Designing an antibody against a phage tail assembly chaperone-like protein

The target is a phage tail assembly chaperone-like domain-containing protein from Gammaproteobacteria.

Target sequence: MTVYQTEEMIVQSKWGDVRYARAILLKQADEMVNIANDKGEDSALFRQYRQSLRDIPQTYDNPDDIIWPAKPTL

Starting antibody Fv, numbered sequentially along each chain: VH: QVQLVQSGAEVQKPGASVKVSCKASGYPITVLHINWVRQATGQGLEWMGWMNLHWGIEGYAQKFQGRVTLTRNTSISTAYMELTSLRSEDTAVYYCATFGRYGGEYYKYFAYWGQGTLVTVSS VL: DIQLTQSPSSLSASVGDSVTITCRASQGIGNDLAWYQQRPGKVPEVLIYAASTLQSGVPSRFSGSGSGTDFTLTISSLQPEDVATYYCQKEDLGTVTFGQGTRLEIK

In silico complex, binder last:
Amino acid sequence: MTVYQTEEMIVQSKWGDVRYARAILLKQADEMVNIANDKGEDSALFRQYRQSLRDIPQTYDNPDDIIWPAKPTL
Amino acid sequence: QVQLVQSGAEVQKPGASVKVSCKASGYPITVLHINWVRQATGQGLEWMGWMNLHWGIEGYAQKFQGRVTLTRNTSISTAYMELTSLRSEDTAVYYCATFGRYGGEYYKYFAYWGQGTLVTVSS
Amino acid sequence: DIQLTQSPSSLSASVGDSVTITCRASQGIGNDLAWYQQRPGKVPEVLIYAASTLQSGVPSRFSGSGSGTDFTLTISSLQPEDVATYYCQKEDLGTVTFGQGTRLEIK
């Protein structure tokens, strides 16, 4: 049987790419929250960013539609 | 299967900027996670950061934060690395590289490398 | 961040020899380590991943072993084309670390 890519296989491959990028950004978001808290500064923007990243799998059915939250500045 | 082709060698003066391109081809239609690695003459490999070509999101090595900007042009499947405030110690070969994939997951080693772009910074 | 320290920094050996290069991680990394060969004037190429898995097309005289913090690359029956610098590498959630390299020469 000849193997070929289906639309479902392409979508699952894109979700794999999303999971990898999201894991990286979540680690960075955790670091931003920790730095702000350690300095006694308001971490609300960083916590909002982190939550937006956490919500991606629940918010989107199609990975092509993902609007990645902008990374806040420290 | 995947090919990464980089722009040609550059000669720059201290204080200037350089922008290196990396065009991806041969990967059918999927998003590429492009990394940048440099190597000064006779020295080891130094990771600089990553760019996801599909969504235009990126990350940087701490050492280069503030001096490196990674961008892309999706219509031509090209990633760009711009390094500013150049110093003589920035003289190096700059590579783009990407991980191998299995199904929807990446192997975490660079299976595909560009040919390298020599950037020379001299007075 | 994780540091990778290679040993030795350079070595010289004869054709037919067996050589061993080590890579030590500053903390445990399981078996998540890759080895690369960079021949003079060439781009790096992966030899081994997951500590011991040979990449397709790599000669069987190359082998990798280890887990945790201590890893080895062994070249049995050294050939002239094995003149290169060898690097170990680890990725950790986007961050990539290379060892400093081991230069191999033929006597």
């Amino acid at each position: 049987m000849t193997v070929y890519q289906t639309e479902e296989m392409i979508v699952q491959s894109k979700w794999g790419d999303v999971r990898y990028a999201r894991a990286i950004l979540l680690k960075q978001a955790d670091e931003m929250v920790n730095i702000a808290n350690d300095k006694g500064e308001d971490s609300a923007l960083f916590r909002q960013y982190r939550q937006s990243l956490r919500d991606i799998p629940q918010t989107y059915d199609n990975p092509d539609d993902i609007i990645w939250p902008a990374k806040p500045t420290l | 299967q995947v090919q990464l082709v980089q722009s040609g060698a550059e000669v720059q003066k201290p204080g200037a900027s350089v922008k290196v391109s990396c065009k991806a081809s041969g990967y059918p239609i999927t998003v590429l996670h492009i990394n940048w690695v440099r190597q000064a003459t006779g020295q080891g490999l130094e990771w600089m950061g990553w760019m996801n070509l599909h969504w235009g999101i990126e990350g940087y090595a701490q050492k280069f934060q503030g001096r490196v900007t990674l961008t892309r042009n999706t219509s031509i499947s090209t990633a760009y690395m711009e390094l500013t405030s150049l110093r003589s110690e920035d003289t190096a070969v700059y590579y783009c590289a990407t991980f191998g994939r299995y199904g929807g997951e990446y192997y975490k080693y660079f299976a595909y490398w560009g040919q390298g772009t020599l950037v020379t910074v001299s007075s | 961040d994780i540091q990778l320290t290679q040993s030795p920094s350079s070595l010289s050996a004869s054709v037919g020899d067996s050589v061993t290069i080590t890579c030590r991680a500053s903390q445990g990394i399981g078996n998540d380590l890759a080895w690369y060969q960079q021949r003079p004037g060439k781009v790096p190429e992966v030899l081994i991943y997951a500590a011991s898995t040979l990449q397709s097309g790599v000669p069987s005289r190359f082998s990798g072993s280890g887990s945790g913090t201590d890893f080895t690359l062994t070249i049995s029956s050294l050939q002239p084309e094995d003149v290169a610098t060898y690097y170990c590498q680890k990725e950790d959630l986007g961050t990539v670390t290379f060892g400093q390299g081991t230069r191999l020469e033929i006597k």

Every structure and binding outcome here is a computational prediction, not a measurement.

In which direction do asparagine in place of heavy Leu32 and lysine in place of heavy Arg101 push predicted binding?

Upward, and this mutant becomes the incumbent, the best design so far and the base for further mutations. Heavy Leu32 has no steady contact, whereas asparagine hydrogen-bonds to target Asp17. Lysine keeps arginine's hydrogen bond to the backbone of target Ser13, bonds to its side chain too, and forms a salt bridge with Asp17. Both mutations offer that acidic residue a polar partner, which may explain their joint gain.

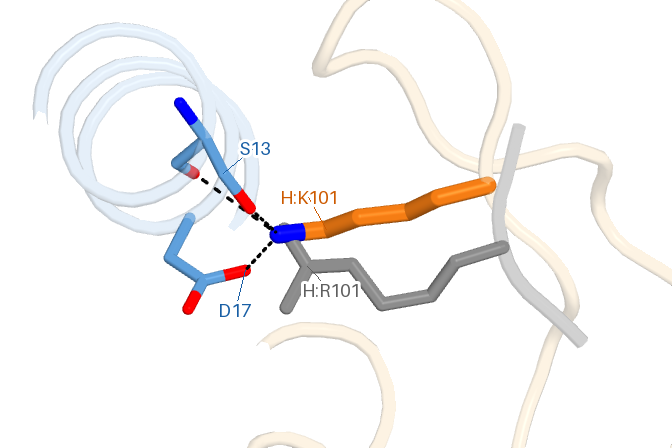
Lysine (orange) in place of heavy Arg101 (gray), with target Ser13 and Asp17 (blue). Each close-up shows one of several predicted models, with close polar atoms joined by dashes; the text goes by what most predictions agree on, which may be fewer bonds.

Asparagine in place of heavy Lys108: good idea or bad idea for binding?

Bad idea; predicted binding drops sharply. The lysine, in CDR-H3, rests against target Tyr20, while asparagine makes no lasting contact. Lysine's long hydrocarbon stem probably gives the ring a surface that a short polar side chain cannot.

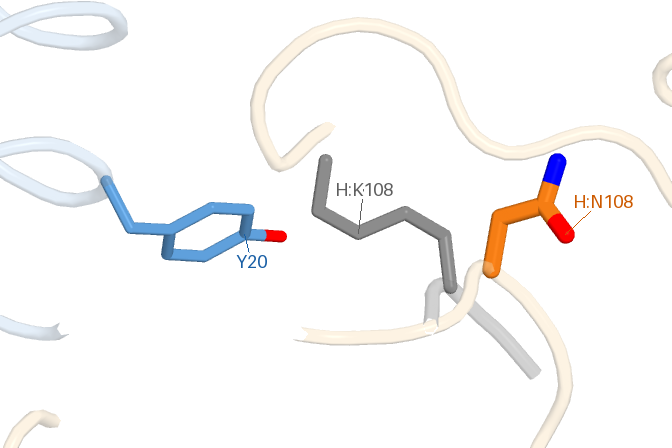
Asparagine in place of heavy Lys108, with target Tyr20.

How does valine in place of heavy Ile29 change binding?

It leaves modelled binding about as is, and the incumbent stays. This CDR-H1 isoleucine touches target Ile10 and Ser13, and the shorter valine loses that packing, which apparently contributes little.

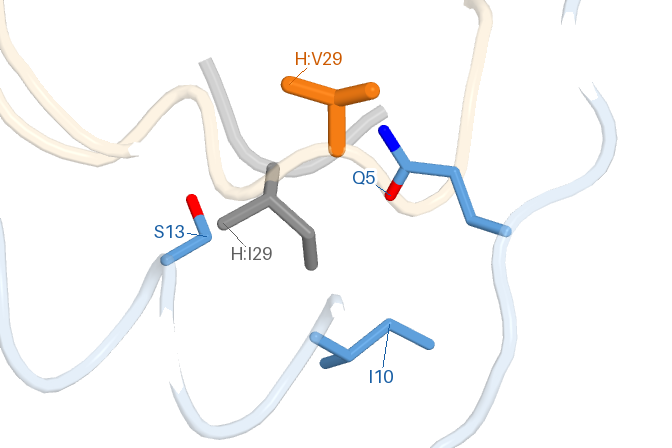
Valine in place of heavy Ile29, with target Gln5, Ile10 and Ser13.

Does valine in place of light Leu93 make the antibody stick better?

Yes, it improves predicted binding and joins the incumbent. The leucine, in CDR-L3, lies against target Ala23 and Lys27; valine keeps both and adds target Ile24. Its compact, branched shape seems to fit this stretch of helix better, even though heavy Ile29 slips off target Ser13.

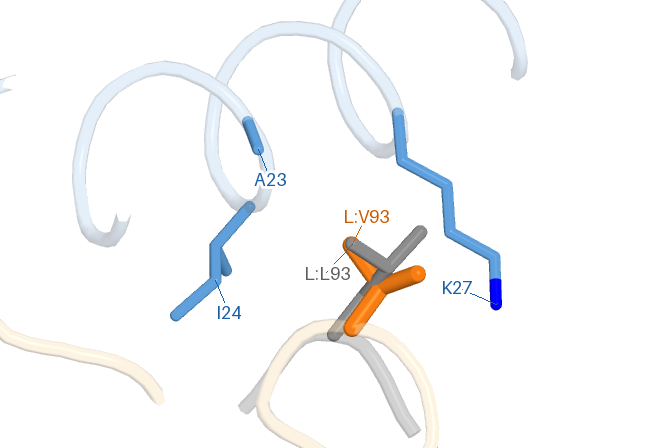
Valine in place of light Leu93, with target Ala23, Ile24 and Lys27.

What's the verdict on phenylalanine in place of heavy His33?

Unfavourable, with much weaker predicted binding. The histidine, in CDR-H1, sits against target Tyr20, and phenylalanine touches target Asp17 and Ala21 as well. Broader contact does not explain the loss, though a nonpolar ring may be a poor neighbour for the charged Asp17.

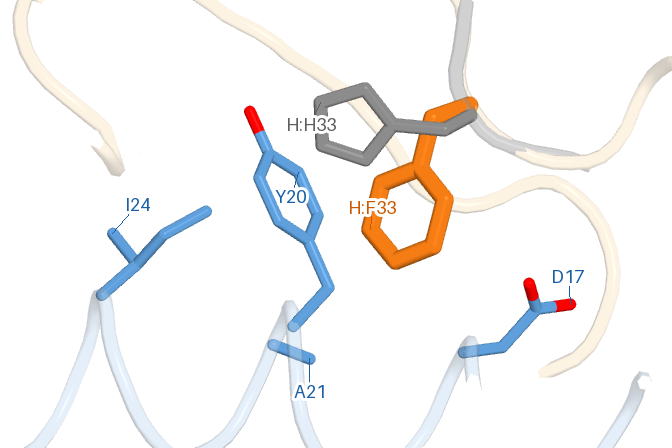
Phenylalanine in place of heavy His33, with target Asp17, Tyr20, Ala21 and Ile24.

Which way do aspartate in place of heavy Lys108 and leucine in place of light Glu91 move binding?

Steeply downward in the prediction. Aspartate gives up lysine's packing against target Tyr20, and leucine still touches that ring but cannot make glutamate's hydrogen bond to it. Either loss could matter, and the first echoes the asparagine mutant at heavy position 108.

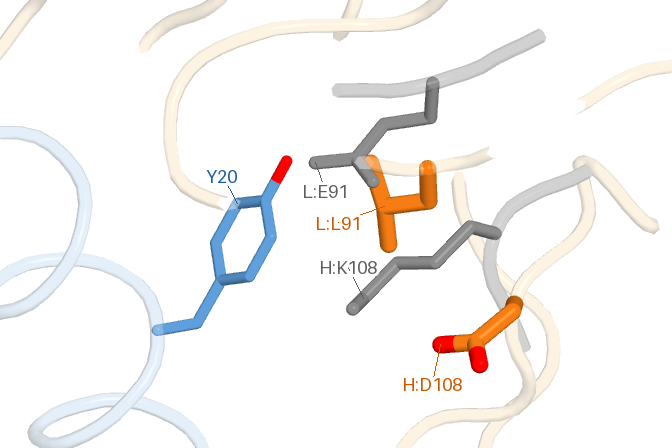
Leucine in place of light Glu91 and aspartate in place of heavy Lys108, with target Tyr20.

Arginine in place of heavy Tyr106, plus valine in place of light Gly94: good idea or bad?

Bad idea; expected binding falls a long way. In the incumbent, heavy Tyr106 hydrogen-bonds to target Asp17 and packs against it and target Tyr20, while light Gly94 grazes target Tyr20 and Ile24. The mutant cannot be placed reliably on the target, so its contacts are unknown and neither mutation can be singled out.

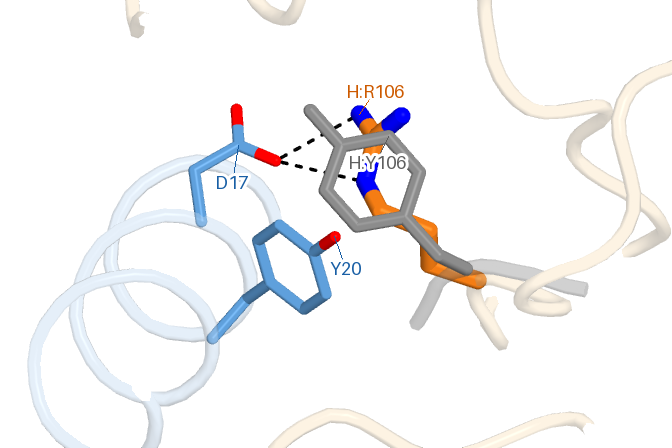
Arginine in place of heavy Tyr106, with target Asp17 and Tyr20.

Briefly, what do phenylalanine in place of heavy Ile29, threonine in place of heavy Asn52 and glycine in place of heavy Phe99 do to binding?

They erode computed binding severely. None of the new residues holds a contact, whereas the isoleucine meets target Gln5 and Ile10, the asparagine brushes target Asp17, and heavy Phe99 leans on target Tyr20. The antibody shifts, and heavy Lys101 loses its bonds to target Ser13 and Asp17. Fresh packing by heavy Ile57 and Tyr102 evidently does not compensate.

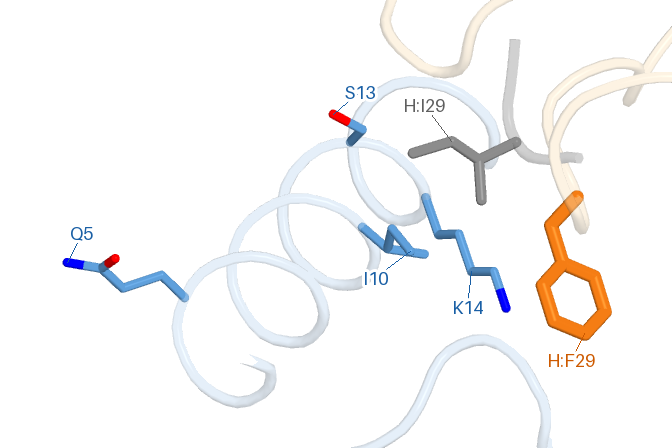
Phenylalanine in place of heavy Ile29, with target Gln5, Ile10, Ser13 and Lys14.

Does the antibody hold on better with threonine in place of heavy Tyr27, asparagine in place of heavy Ile29 and methionine in place of light Gly94?

No, predicted binding stays roughly where it is, and the incumbent remains. The heavy mutations remove a faint touch on target Val3 and packing against target Gln5 and Ile10. Methionine reaches target Ile24, Lys27 and Gln28, where glycine only skims Tyr20 and Ile24. These changes may cancel, or each may matter little.

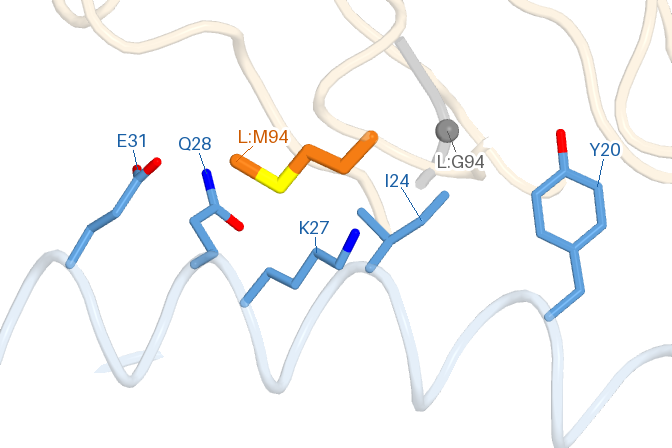
Methionine in place of light Gly94, with target Tyr20, Ile24, Lys27, Gln28 and Glu31.

What's the verdict on glycine in place of heavy Phe99 and aspartate in place of heavy Gly104?

Unfavourable: modelled binding is far weaker. The phenylalanine's contact with target Tyr20 disappears, and aspartate finds no partner where glycine lightly touches target Ser13 and Gly16. Heavy Lys101 again loses target Ser13 and Asp17. The ring may help hold CDR-H3 in position, although neither mutant with glycine there tests it alone.

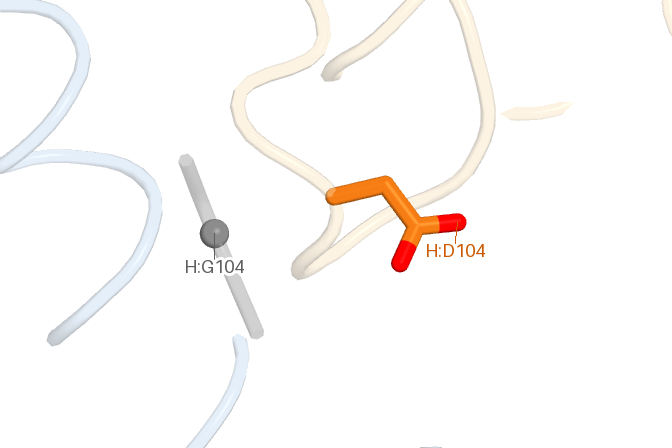
Aspartate in place of heavy Gly104, with the old binder laid onto the new pose and no target residue near enough to draw.

In which direction do tyrosine in place of heavy His54, isoleucine in place of heavy Phe99 and arginine in place of heavy Glu105 push binding?

Downward, by prediction. Tyrosine preserves histidine's hydrogen bond to target Asp64, and isoleucine still meets target Tyr20. Arginine, however, loses glutamate's salt bridge to target Arg19. That charge reversal is the most visible suspect, but it is not isolated.

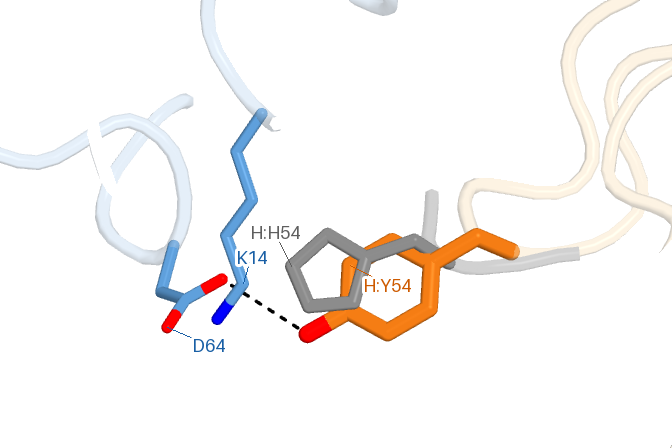
Tyrosine in place of heavy His54, with target Lys14 and Asp64.

Leucine in place of heavy His54, leucine in place of heavy Ile57 and glutamine in place of heavy Tyr107: good idea or bad?

Good idea; predicted affinity rises, and this mutant becomes the incumbent. In CDR-H2, heavy Leu54 trades a hydrogen bond to target Asp64 for packing against target Lys14 and Asp17. Heavy Leu57 keeps target Trp68 and adds target Leu25. Heavy position 107 has no stable contact before or after, and heavy Asn52 takes over from heavy Asn32 in bonding to Asp17. Better nonpolar packing is a plausible cause, but the credit belongs to the set.

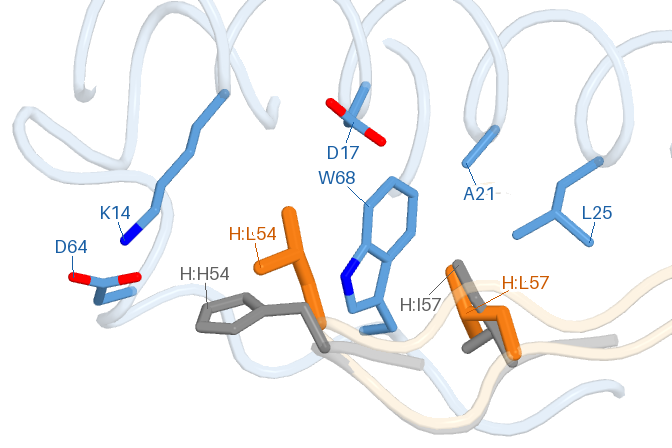
Leucines in place of heavy Ile57 and His54, with target Lys14, Asp17, Leu25, Asp64 and Trp68.

In short, how do aspartate in place of heavy His33 and serine in place of light Gly94 change binding?

They weaken it in the model. Aspartate still touches target Tyr20 but brings a negative charge near target Asp17, which probably repels it. Serine rests against target Lys27 and lacks glycine's backbone hydrogen bond to Tyr20. The antibody also shifts, reshuffling hydrogen bonds and taking heavy Lys108 off Tyr20.

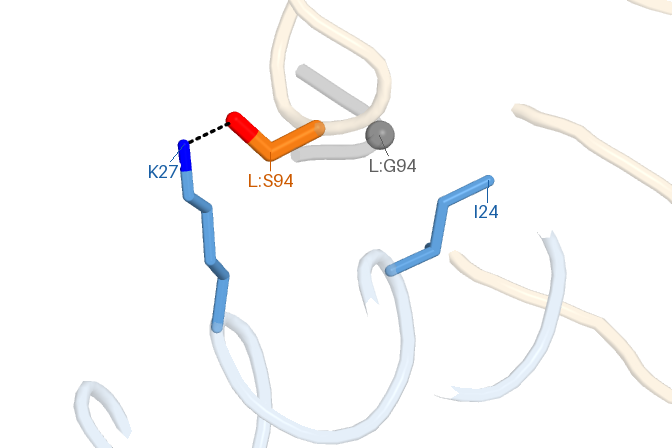
Serine in place of light Gly94, with target Ile24 and Lys27 and the old binder laid onto the new pose.

Do proline in place of heavy His33, leucine in place of heavy Lys108 and phenylalanine in place of light Val93 make the antibody stick better?

No, they make predicted binding much worse. Proline retains contact with target Tyr20, but leucine hardly reaches it. Phenylalanine keeps target Lys27 while losing valine's contacts with target Ala23 and Ile24, perhaps because it is too bulky. The pose moves, breaking hydrogen bonds from heavy Asn52 to target Asp17 and from heavy Lys101 to the target Ser13 backbone.

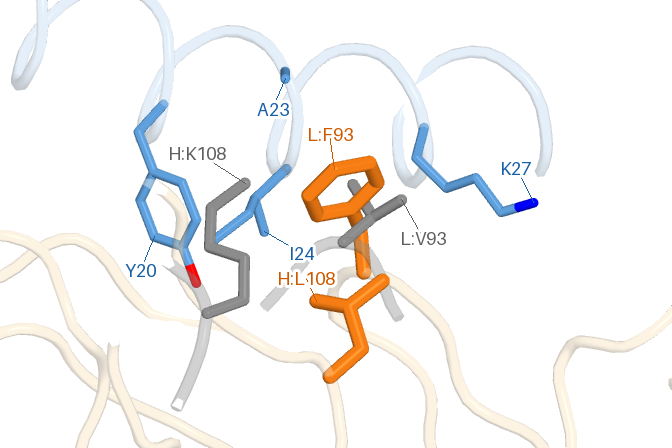
Phenylalanine in place of light Val93 and leucine in place of heavy Lys108, with target Tyr20, Ala23, Ile24 and Lys27.

What's the verdict on arginine in place of heavy Asn52, with serines in place of heavy Trp55 and Lys101?

Unfavourable, with far weaker expected binding. All three original residues engage target Asp17. The tryptophan also meets target Val18, Trp68 and the Pro63 backbone, and the lysine bonds to target Ser13. Small serines are unlikely to replace that much, but no dependable pose emerges to show what happens.

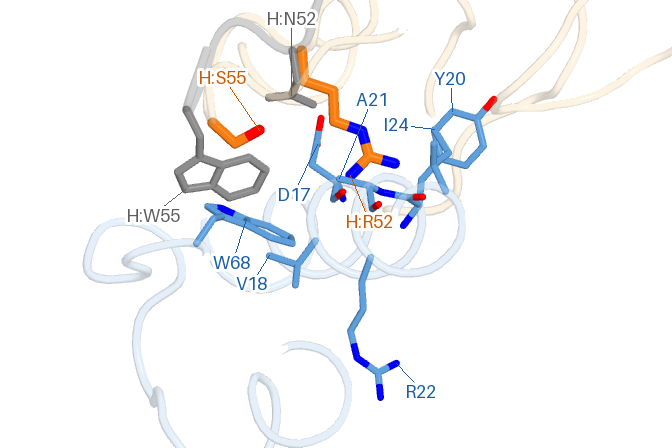
Serine in place of heavy Trp55 and arginine in place of heavy Asn52, laid onto the incumbent's pose, with target residues including Asp17, Val18 and Trp68.

Where do isoleucine in place of heavy Asn32, phenylalanine in place of heavy Leu57 and asparagine in place of heavy Tyr106 send binding?

Downward, as computed. Isoleucine packs against target Asp17, which heavy Asn32 only brushes, and phenylalanine adds target Ala21 to Leu25 and Trp68. But the tyrosine's hold on target Asp17 and Tyr20 is gone, and heavy Asn52 and Leu54 also release Asp17. These losses seem to outweigh the added packing.

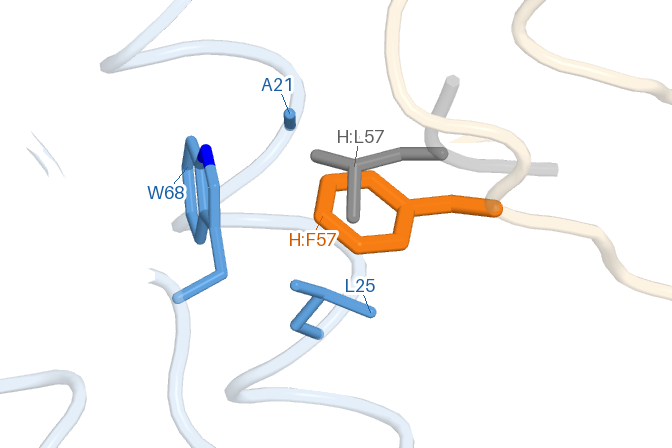
Phenylalanine in place of heavy Leu57, with target Ala21, Leu25 and Trp68.

Aspartate in place of heavy Tyr106: good idea or bad idea?

Bad idea; predicted binding plunges. Tyrosine's hydrogen bond to target Asp17 and its packing against Asp17 and target Tyr20 give way to a negative charge beside Asp17. Heavy Lys108 also leaves Tyr20. Repulsion and lost packing probably both contribute.

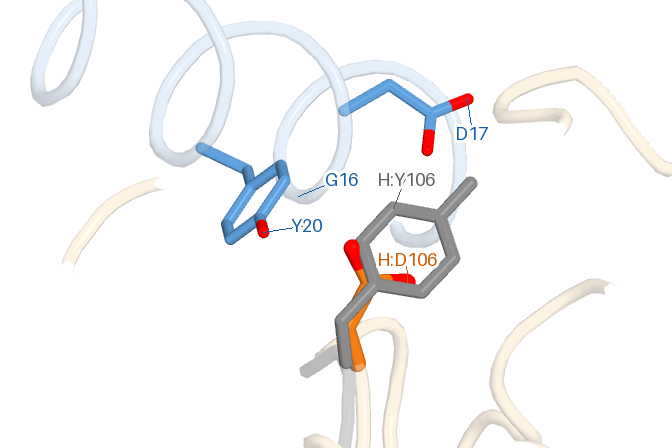
Aspartate in place of heavy Tyr106, with target Gly16, Asp17 and Tyr20.

Put simply, how do valine in place of heavy Leu54 and phenylalanine in place of heavy Tyr106 change binding?

They erode modelled binding greatly. Valine loses leucine's contacts with target Lys14 and Asp17. Phenylalanine keeps tyrosine's packing but has no hydroxyl to bond to Asp17, and light Gly94 loses its hydrogen bond to target Tyr20. The hydroxyl may well matter, though valine could share the blame.

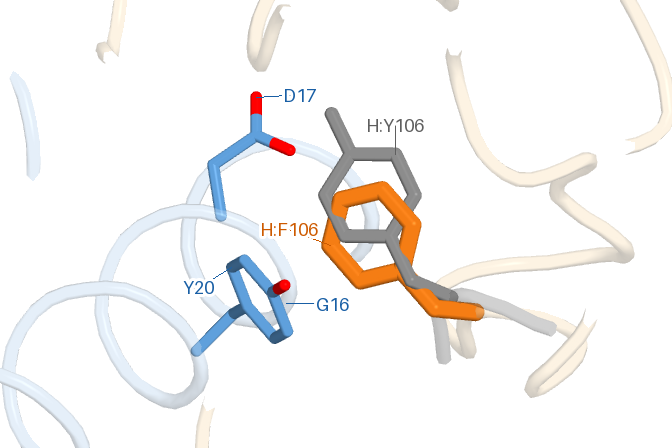
Phenylalanine in place of heavy Tyr106, with target Gly16, Asp17 and Tyr20.

Which design comes out best overall?

The incumbent carrying heavy Asn32, Leu54, Leu57, Lys101 and Gln107 with light Val93. It is predicted to bind far better than the starting antibody, and its interface is modelled with confidence.

Its sequence: VH: QVQLVQSGAEVQKPGASVKVSCKASGYPITVNHINWVRQATGQGLEWMGWMNLLWGLEGYAQKFQGRVTLTRNTSISTAYMELTSLRSEDTAVYYCATFGKYGGEYQKYFAYWGQGTLVTVSS VL: DIQLTQSPSSLSASVGDSVTITCRASQGIGNDLAWYQQRPGKVPEVLIYAASTLQSGVPSRFSGSGSGTDFTLTISSLQPEDVATYYCQKEDVGTVTFGQGTRLEIK

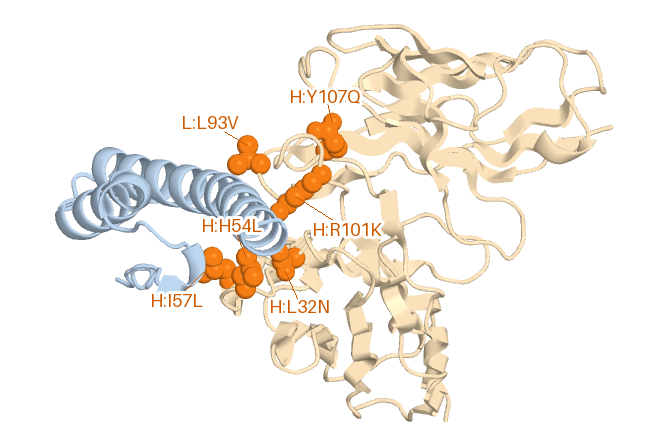
The whole final complex, with the target pale blue, the antibody pale orange and the side chains that differ from the start as orange spheres.

What does this target want from a binder?

The predictions favour surrounding Asp17 and Tyr20 on the target's helix. Asp17 suits hydrogen-bond donors and a positive charge, supplied by heavy Asn52, Tyr106 and Lys101, the last also bonding to target Ser13. Tyr20 suits packing from heavy His33, Phe99, Tyr106 and the long Lys108, with hydrogen bonds from light Glu91 and the light Gly94 backbone. Single mutations give the clearest case for keeping heavy His33, Tyr106 and Lys108.

Around that centre, the favoured design uses nonpolar side chains: compact light Val93 against target Ala23 and Ile24, heavy Trp50 against Ile24, and heavy Leu54, Trp55 and Leu57 across target Lys14, Val18, Leu25 and Trp68. Acidic heavy Glu105 and light Asp92 pair with target Arg19 and Lys27, respectively. Heavy Ile29 appears to matter little.

The predictions discourage negative charge beside target Asp17, short replacements for the side chains enclosing target Tyr20, and phenylalanine at heavy position 33, where touching more of the target comes with much weaker computed binding.